# Fitting a minibinder to a Gemmatimonadota alpha/beta hydrolase-like domain

The binder covers a patch of strands, neighboring loops and part of a helix on a KANL3/Tex30 alpha/beta hydrolase-like domain-containing protein from Gemmatimonadota. This surface mixes charged side chains with exposed rings and glycines. The binder, a 93-residue miniprotein, meets it mainly through its first two helices.

Target sequence: MYVRIPVSHGHLEALLKEPAGSPRGVAVVCHPHPLHGGTMHTKAVYRSAQGLVEAGLITVRFNFRGVGTSTGSHDEGVGEREDVRAVIDWLEARHPHLPLVVGGFSFGSMVGLGVGAEDSRVDALLGLGLPVELDDRYDYGYLAEAGKPILVVQGEMDEFGSGESVARVLGALGDHITVVRVPDTDHYFEGGLDALRDAVRGYYESGPGSRVLLSV

Starting binder: KNPIEIDSDDKDYYLDLLEYLKEASKEGGVTVKYKDDNLIVEYTDNFKGRKENIEELIENVKEEDGDSKKGKDFIKLLEQVLKLVEKLEKEEQ

The two are predicted to dock like this:
């Protein structure tokens, strides 16, 4: 379902997908940097959203400010936090009793995890392709104090942070963080998109993330 | 000019892109079928899709699959749809 979510600068264009049965929760997946071609149609964003829908969550993908037909202009992750909060507000108004998952891919993980970790309305987190070695903007140390279950899915050969490196750095932050390393794939999950979807679905369907969702 | 060869591995992705186009247009005139590893898209002369949404899809497919045959074929389809929409918009002015 195509929707427009109100925000201070106008609107965000979004795609909402519903699960086949009674929903167990709601989710948001944030797209990567628009200067690198990131949109809500990015394959890793689509495939993670597919995994969430298969796990029983109503799932929203949206375009950040200045992307596609969304209003405003790209703001290097600052204004994009407001966009995530607007999507959360919109989901909470429609589904006030459903648990909420917030996640993102690459740049979208920085923005989405940052907002989701500090927002008490968010019950679980999802990180995809965390570019921990790209530059200083991608510090995820704050996740140690998030107090909510976190799934990280990382390509083993990710050039901005190997699966091994991310498993070591993020795993040291606490037992609430699960890192799934996808073999033989890169930052874009080339050849690993099925494994990405399956990891997301499994974590929320029956894994640690299931404990914060409604029972079927 | 309808069939685009898309194997079962990418079927759901391309169906998702077409559903976006259909939903964003607010009007009918697009039908989609998938049969025997072929995506069949039909649109009518009265299709009133928003050109910005079609342009978004073209740029996305260039980024995600621009080097593949299926991506190039899908871009050609979207370019034909874009030309139709631009023609219809000029006729309404």
């Amino acid at each position: 379902m195509y929707v427009r979510i109100p925000v201070s600068h106008g609107h965000l264009e979004a795609l909402l997908k519903e699960p086949a049965g009674s929903p167990r929760g709601v989710a948001v997946v944030c797209h990567p940097h628009p200067l690198h071609g990131g949109t809500m149609h990015t394959k890793a964003v689509y495939r993670s959203a597919q995994g969430l829908v298969e796990a029983g969550l109503i799932t929203v993908r949206f375009n950040f400010r200045g992307v596609g037909t969304s209003t405003g202009s790209h703001d290097e992750g600052v204004g994009e936090r407001e966009d995530v909060r607007a999507v959360i507000d919109w989901l909470e108004a429609r589904h006030p009793h459903l648990p909420l998952v917030v996640g993102g891919f690459s740049f979208g993980s920085m923005v989405g995890l940052g907002v989701g970790a500090e927002d008490s309305r968010v019950d679980a987190l999802l990180g995809l392709g965390l570019p921990v070695e790209l530059d200083d903007r991608y510090d995820y140390g704050y996740l140690a104090e998030a107090g909510k279950p976190i799934l990280v899915v990382q390509g083993e050969m990710d050039e901005f942070g190997s699966g091994e490196s991310v498993a070591r750095v993020l795993g040291a932050l606490g037992d609430h963080i699960t890192v799934v390393r996808v073999p033989d794939t890169d930052h874009y999950f080339e050849g690993g998109l099925d494994a990405l979807r399956d990891a997301v679905r499994g974590y929320y369907e029956s894994g640690p993330g299931s404990r914060v969702l409604l029972s079927v | 000019k309808n069939p685009i060869e898309i194997d079962s591995d990418d079927k759901d992705y391309y169906l998702d892109l077409l559903e976006y186009l259909k939903e964003a247009s607010k009007e009918g005139g697009v039908t989609v079928k998938y049969k025997d590893d072929n995506l069949i898209v039909e649109y009518t002369d009265n299709f009133k899709g928003r050109k910005e949404n079609i342009e978004e899809l073209i740029e996305n497919v260039k980024e995600e699959d621009g080097d593949s045959k299926k991506g190039k074929d899908f871009i050609k389809l979207l370019e034909q749809v874009l030309k139709l929409v631009e023609k219809l918009e000029k006729e309404e002015q």

At the start, binder helix 1 reaches from target K43 and Y46 across to the strand residues Y2, E13 and L15. Binder helix 2 lies along the target loops that carry G37, T39 and G68, and both helices touch target H41. All structures and binding effects here are computed, not measured, with designs compared by a model's score. Each design is made from the running best and judged against it.

## Helix 2 and the loops around target H41

The first design makes N60->H and E63->F, and it is superior to the start by the score. Both positions lie on binder helix 2. N60 hydrogen-bonds to target T39 and rests against H41. The histidine keeps these contacts, adds hydrogen bonds to the backbone of target G37 and H41, and lies against T39 and T42. At binder position 63, glutamate touches only target G37, whereas phenylalanine also covers H36. Flat rings plausibly suit a loop where glycine leaves the backbone exposed, though the credit cannot be divided between them. Both edits are carried forward.

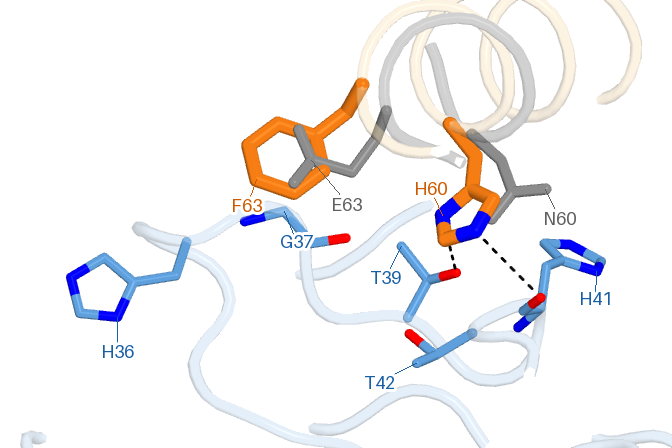
N60->H and E63->F with target H36, G37, T39, H41 and T42, showing old side chains in gray, new ones in orange and target residues in blue. Each close-up shows one of several predicted models, with close polar atoms joined by dashes; the description keeps to bonds found in a majority of the models.

Next come Y14->N and F63->E, which are computed to be strongly unfavorable. The restored glutamate holds no lasting contact where the ring covered target H36 and G37. The binder also shifts, and its D10 trades a salt bridge with target K43 for one with R47. Binder position 14, on helix 1, has no stable target contact as either residue, so any effect there is probably through the binder's own packing.

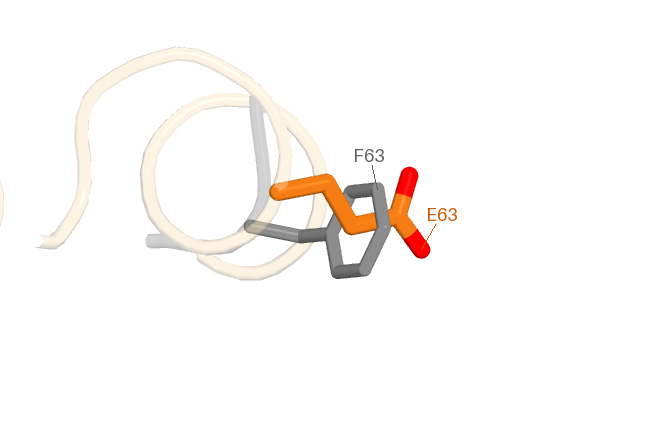
F63->E, with the old binder laid onto the new pose and no target residue near enough to draw.

With E56->F and V81->I, the design is superior by the score. Binder E56, on helix 2, hydrogen-bonds to target H41 and N63, but it also puts a negative charge near target E13. Phenylalanine gives up those bonds, removes the like-charge pairing and settles among target T39, H41, N63 and G68. Binder Y20 now leans on target E13 as well. Less repulsion and broader packing are a reasonable explanation, although the edit at position 81, on helix 3 and off the interface, may contribute. This becomes the running best.

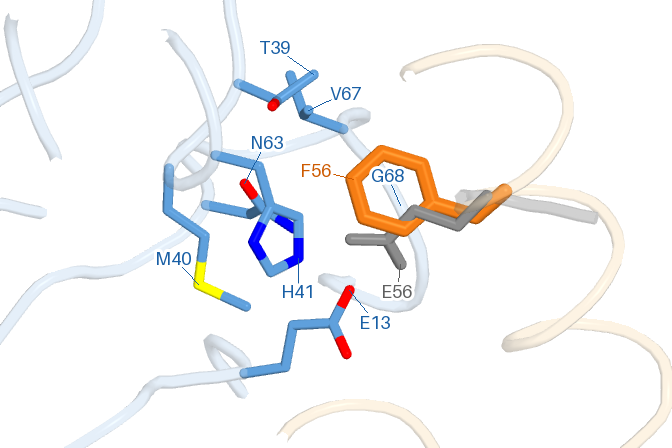
E56->F among target E13, T39, M40, H41, N63, V67 and G68.

## Around target K43, Y46 and the strands

The pair Y13->V and H60->Q is far inferior to the running best by the score. Binder Y13, on helix 1, lies against target K43 and Y46 and hydrogen-bonds to the backbone of H41; the short valine keeps none of this. The binder adopts a different pose, in which its Q60 still bonds to the target H41 backbone but touches Y46 and has left T39. Weakening both helices' hold on the same loop may be what lets the binder move.

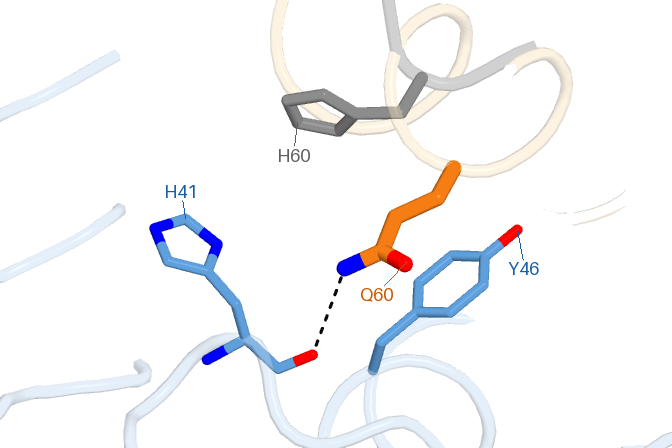
H60->Q with target H41 and Y46, the old binder laid onto the new pose.

Combining Y13->S with L17->Q is computed to be unfavorable. Serine only grazes target K43, Y46 and R47, and its hydroxyl does not take over the tyrosine's bond to the H41 backbone. One turn along helix 1, glutamine touches target H41 as leucine does. New contacts, including a salt bridge from binder D10 to target K43, do not make up the difference. Taken with the valine design, this suggests that position 13 needs the reach and surface of a large ring.

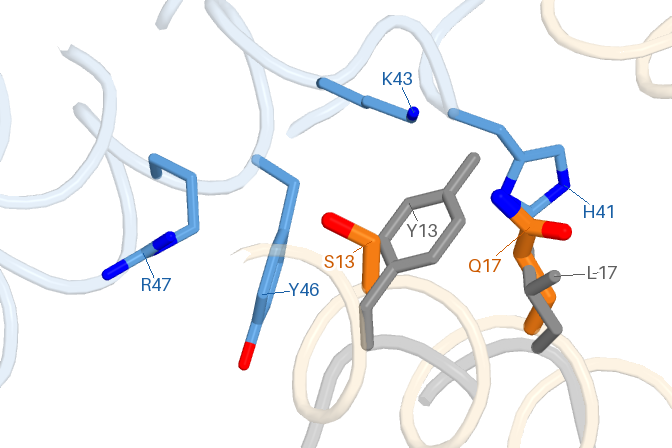
Y13->S and L17->Q beside target H41, K43, Y46 and R47.

R50->D together with D65->N gives a design that is much inferior by the score. Replacing binder R50, in a loop, removes a positive charge near target R4, but the aspartate finds no lasting partner. On helix 2, the salt bridge from binder D65 to target K43 becomes a hydrogen bond from a neutral amide. Losing that charge pair is a likely cost, though the loop edit could also be responsible.

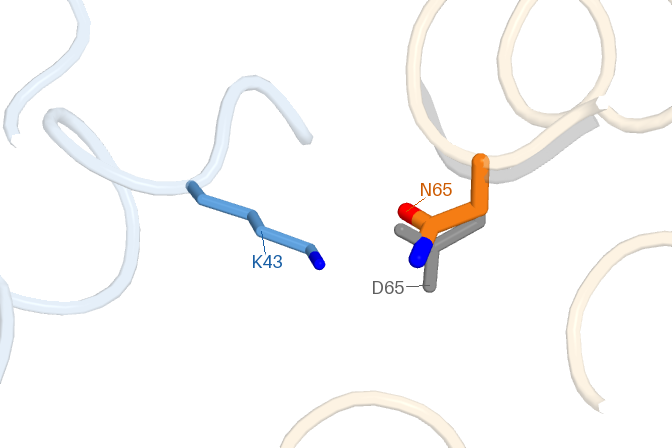
D65->N next to target K43.

The helix 1 edits D12->P and Y20->D are computed to be highly unfavorable. Proline preserves the backbone hydrogen bond to target Y46 and adds some packing there. Binder Y20 spreads across target Y2, E13, L15, M40 and H41 and hydrogen-bonds to E13. Aspartate gains a bond to target H41 but loses E13 and M40. A small charged group is probably a poor cover for this partly nonpolar patch, especially one that already holds an acid.

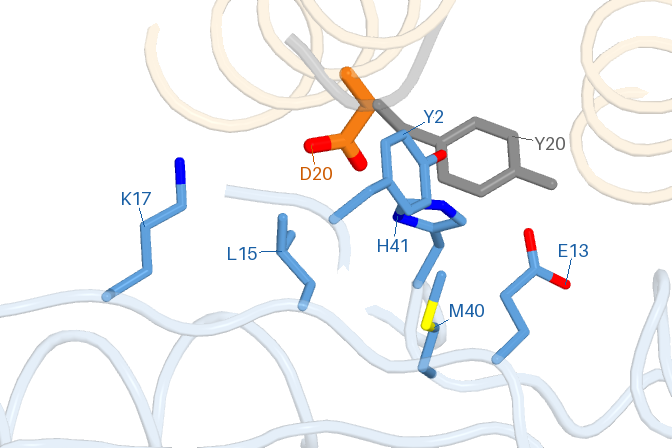
Y20->D against target Y2, E13, L15, K17, M40 and H41.

## Target H41 and its flanks

A design with L17->Y and H60->N comes out about level with the running best. Tyrosine at binder position 17 contacts target H41, as leucine does. Asparagine at 60 keeps the hydrogen bond to target T39 but drops the one to the H41 backbone. Helix 1 adjusts too: binder Y13 switches its hydrogen bond to target R47, and binder D16 loses its salt bridge to target K17. The edits may each be neutral or may offset one another, and neither is kept.

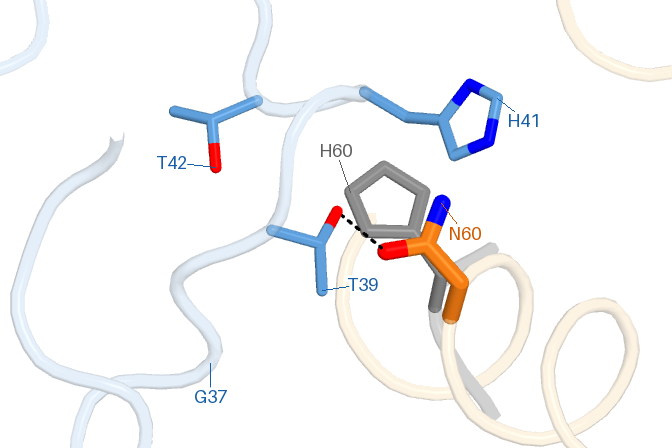
H60->N with target G37, T39, H41 and T42.

When H60->N is paired with D45->P, the result is far inferior by the score. The asparagine makes the same contacts as in the previous design, and binder position 45 sits in a loop with no regular target contact, so the interface does not explain the size of the drop. Proline may strain that loop, or the earlier tyrosine at 17 may have masked a cost of losing the histidine.

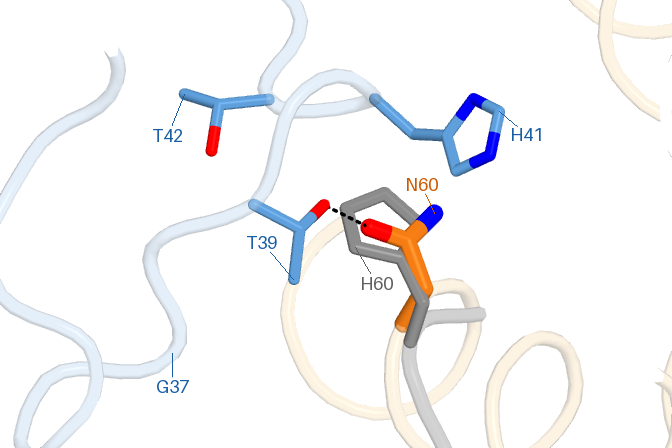
H60->N beside the target loop residues G37, T39, H41 and T42.

On helix 2, E52->Y and E64->M are together computed to be strongly unfavorable. Binder E52 just brushes target T69, whereas tyrosine lies on G68 and T69 and hydrogen-bonds to the G68 backbone. Methionine at 64 still touches target K43, though without a complementary charge. Meanwhile, binder Y20 loses its packing against target E13, binder N53 its hydrogen bond to that glutamate, and binder F56 its contact with target N63. The new contacts at the edge may come at the expense of the central fit.

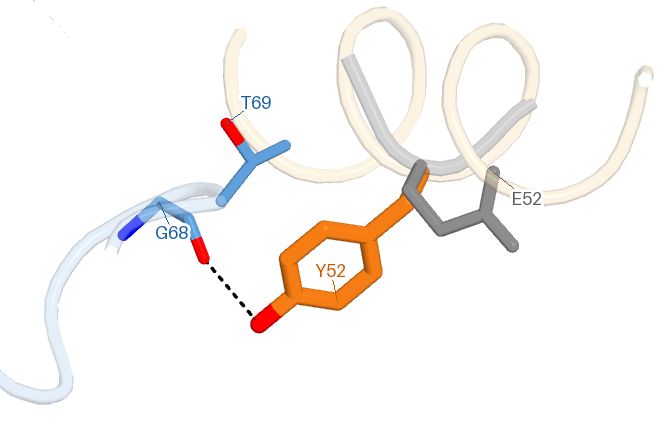
E52->Y next to target G68 and T69.

The score places Y20->M with F63->E as greatly inferior to the running best. Methionine still reaches target Y2, M40 and H41, but it leaves L15 and E13 and has no hydroxyl to bond with. Glutamate at binder position 63 retains target G37 and loses H36. Binder Y13 also lets go of target Y46 and the H41 backbone. Each of these two rings has now been removed in two poorly scoring designs, which suggests that both matter, although neither is tested alone.

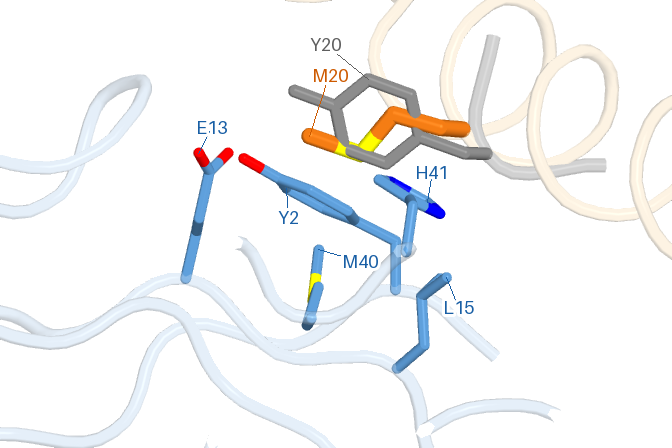
Y20->M against target Y2, E13, L15, M40 and H41.

## Binder position 17 and the scaffold behind the interface

V30->I and D37->N are computed to be favorable. Position 30 lies on the binder's first strand and position 37 in a loop, and neither has a sustained target contact before or after. The contacts therefore offer no explanation. A slightly larger branched side chain or one less negative charge might help the fold present its helices, but that is conjecture. Both edits join the running best.

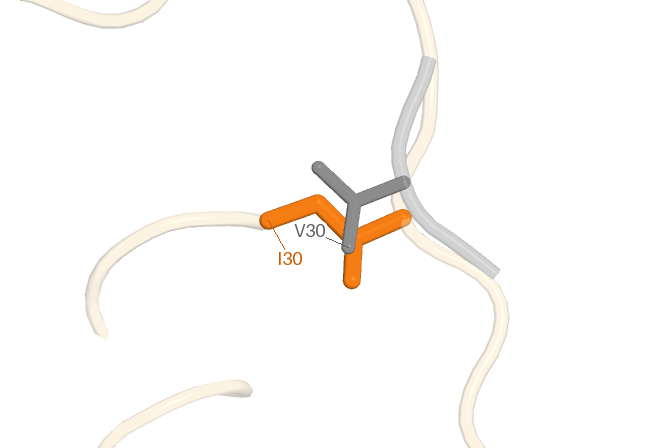
V30->I, with no target residue close enough to draw.

The design carrying L17->M and Y43->K is inferior by the score. Methionine touches target H41 as leucine does, and binder position 43, on the second strand, stays off the interface. With the contacts essentially unchanged, the cost might lie in methionine's flexibility or in removing an aromatic side chain from the binder's fold.

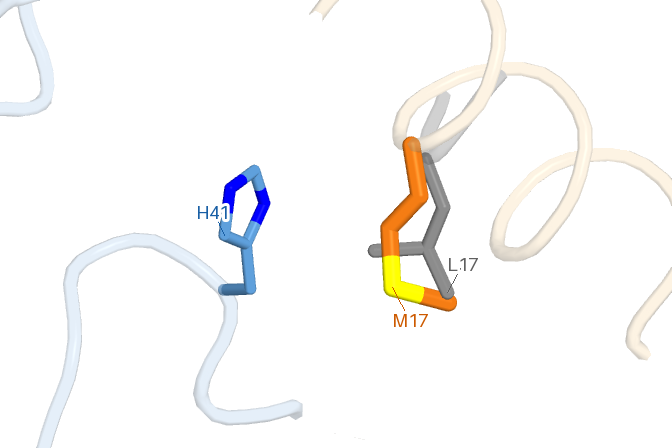
L17->M beside target H41.

Pairing L17->M with K70->D is also computed to be unfavorable. The methionine again rests on target H41, while the charge reversal on binder helix 3 makes no lasting target contact. Binder E64 gains a hydrogen bond to the backbone of target K43, without a net benefit. As the shared edit in these two designs, methionine is the natural suspect, but each partner could carry its own penalty.

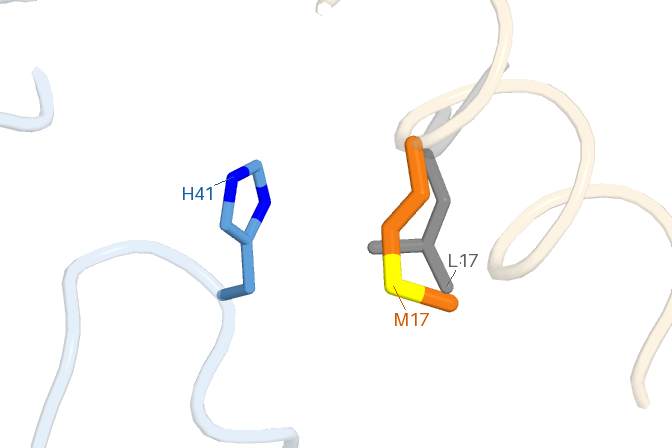
L17->M and the neighboring target H41.

E5->G with L77->A proves inferior by the score. Neither binder position, one in a loop and the other on helix 3, engages the target, and the extra bond from binder E64 to the target K43 backbone does not account for a loss. Glycine adds flexibility and alanine removes nonpolar bulk, so a looser scaffold is one possible reason.

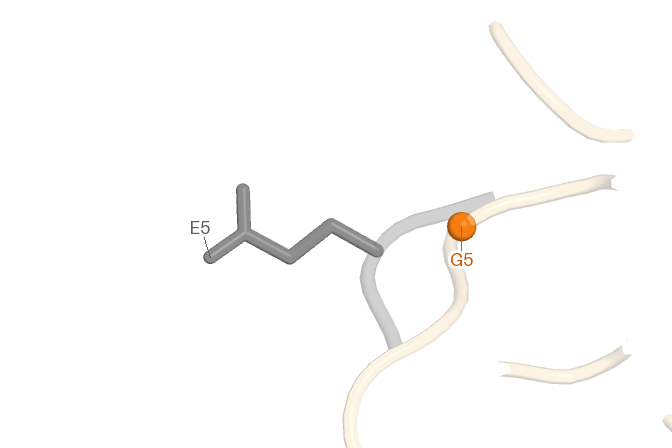
E5->G, with no target residue within drawing range.

For K35->E and N46->D, the computed effect is roughly neutral. These binder positions, on the first strand and in a loop, have no persistent target contact in either form. Extra negative charge appears to be tolerated there, and the running best stays as it is.

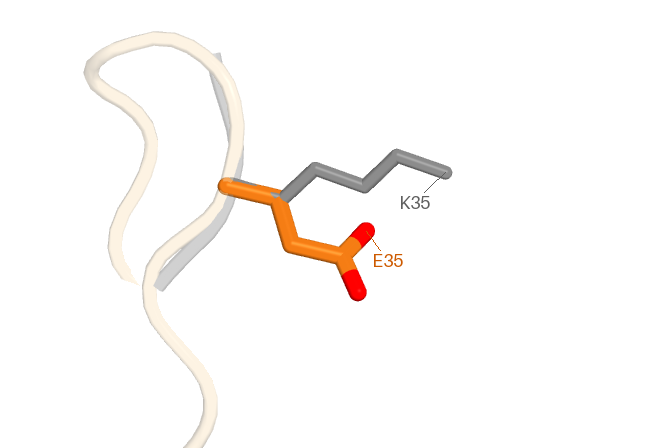
K35->E, with no target residue near enough to show.

## The whole interface

The overall best design carries V30->I, D37->N, E56->F, N60->H, E63->F and V81->I. It is far superior to the start by the score, and its interface is predicted with confidence.

Final binder: KNPIEIDSDDKDYYLDLLEYLKEASKEGGITVKYKDNNLIVEYTDNFKGRKENIEFLIEHVKFEDGDSKKGKDFIKLLEQILKLVEKLEKEEQ

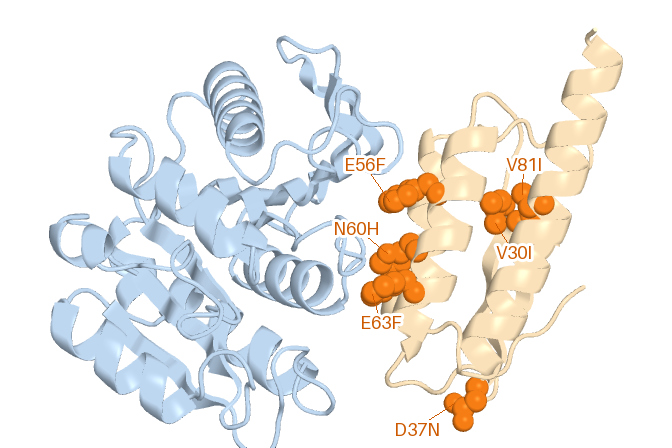
The whole final complex, with the target in pale blue, the binder in pale orange and the side chains that differ from the start as orange spheres.

The predictions favor a binder that surrounds target H41 and its loop with rings. Because the edits come in pairs, the role of each single position remains an inference. On binder helix 1, the preference is for tyrosine at 13, reaching target K43, Y46 and the H41 backbone, and tyrosine at 20, covering the strand patch and bonding to target E13. Leucine serves at 17, where tyrosine may also be tolerated. On helix 2, the predictions favor phenylalanine at 56 between the target loops, histidine at 60 bonding to target T39 and the H41 backbone, and phenylalanine at 63 over target H36 and G37. Asparagine can stand in at 60 in at least one setting.

Acids fit best in these models where they meet the target's basic residues: binder D16 with target K17 and R61, and binder E64 and D65 beside target K43. The predictions argue against acids at binder positions 20, 56 and 63, against small side chains at 13, and more tentatively against methionine at 17 or neutral residues at 64 and 65. They also suggest caution with edge contacts that disturb the center, and with scaffold edits that remove bulk or introduce proline or glycine, even where the residue makes no contact with the target.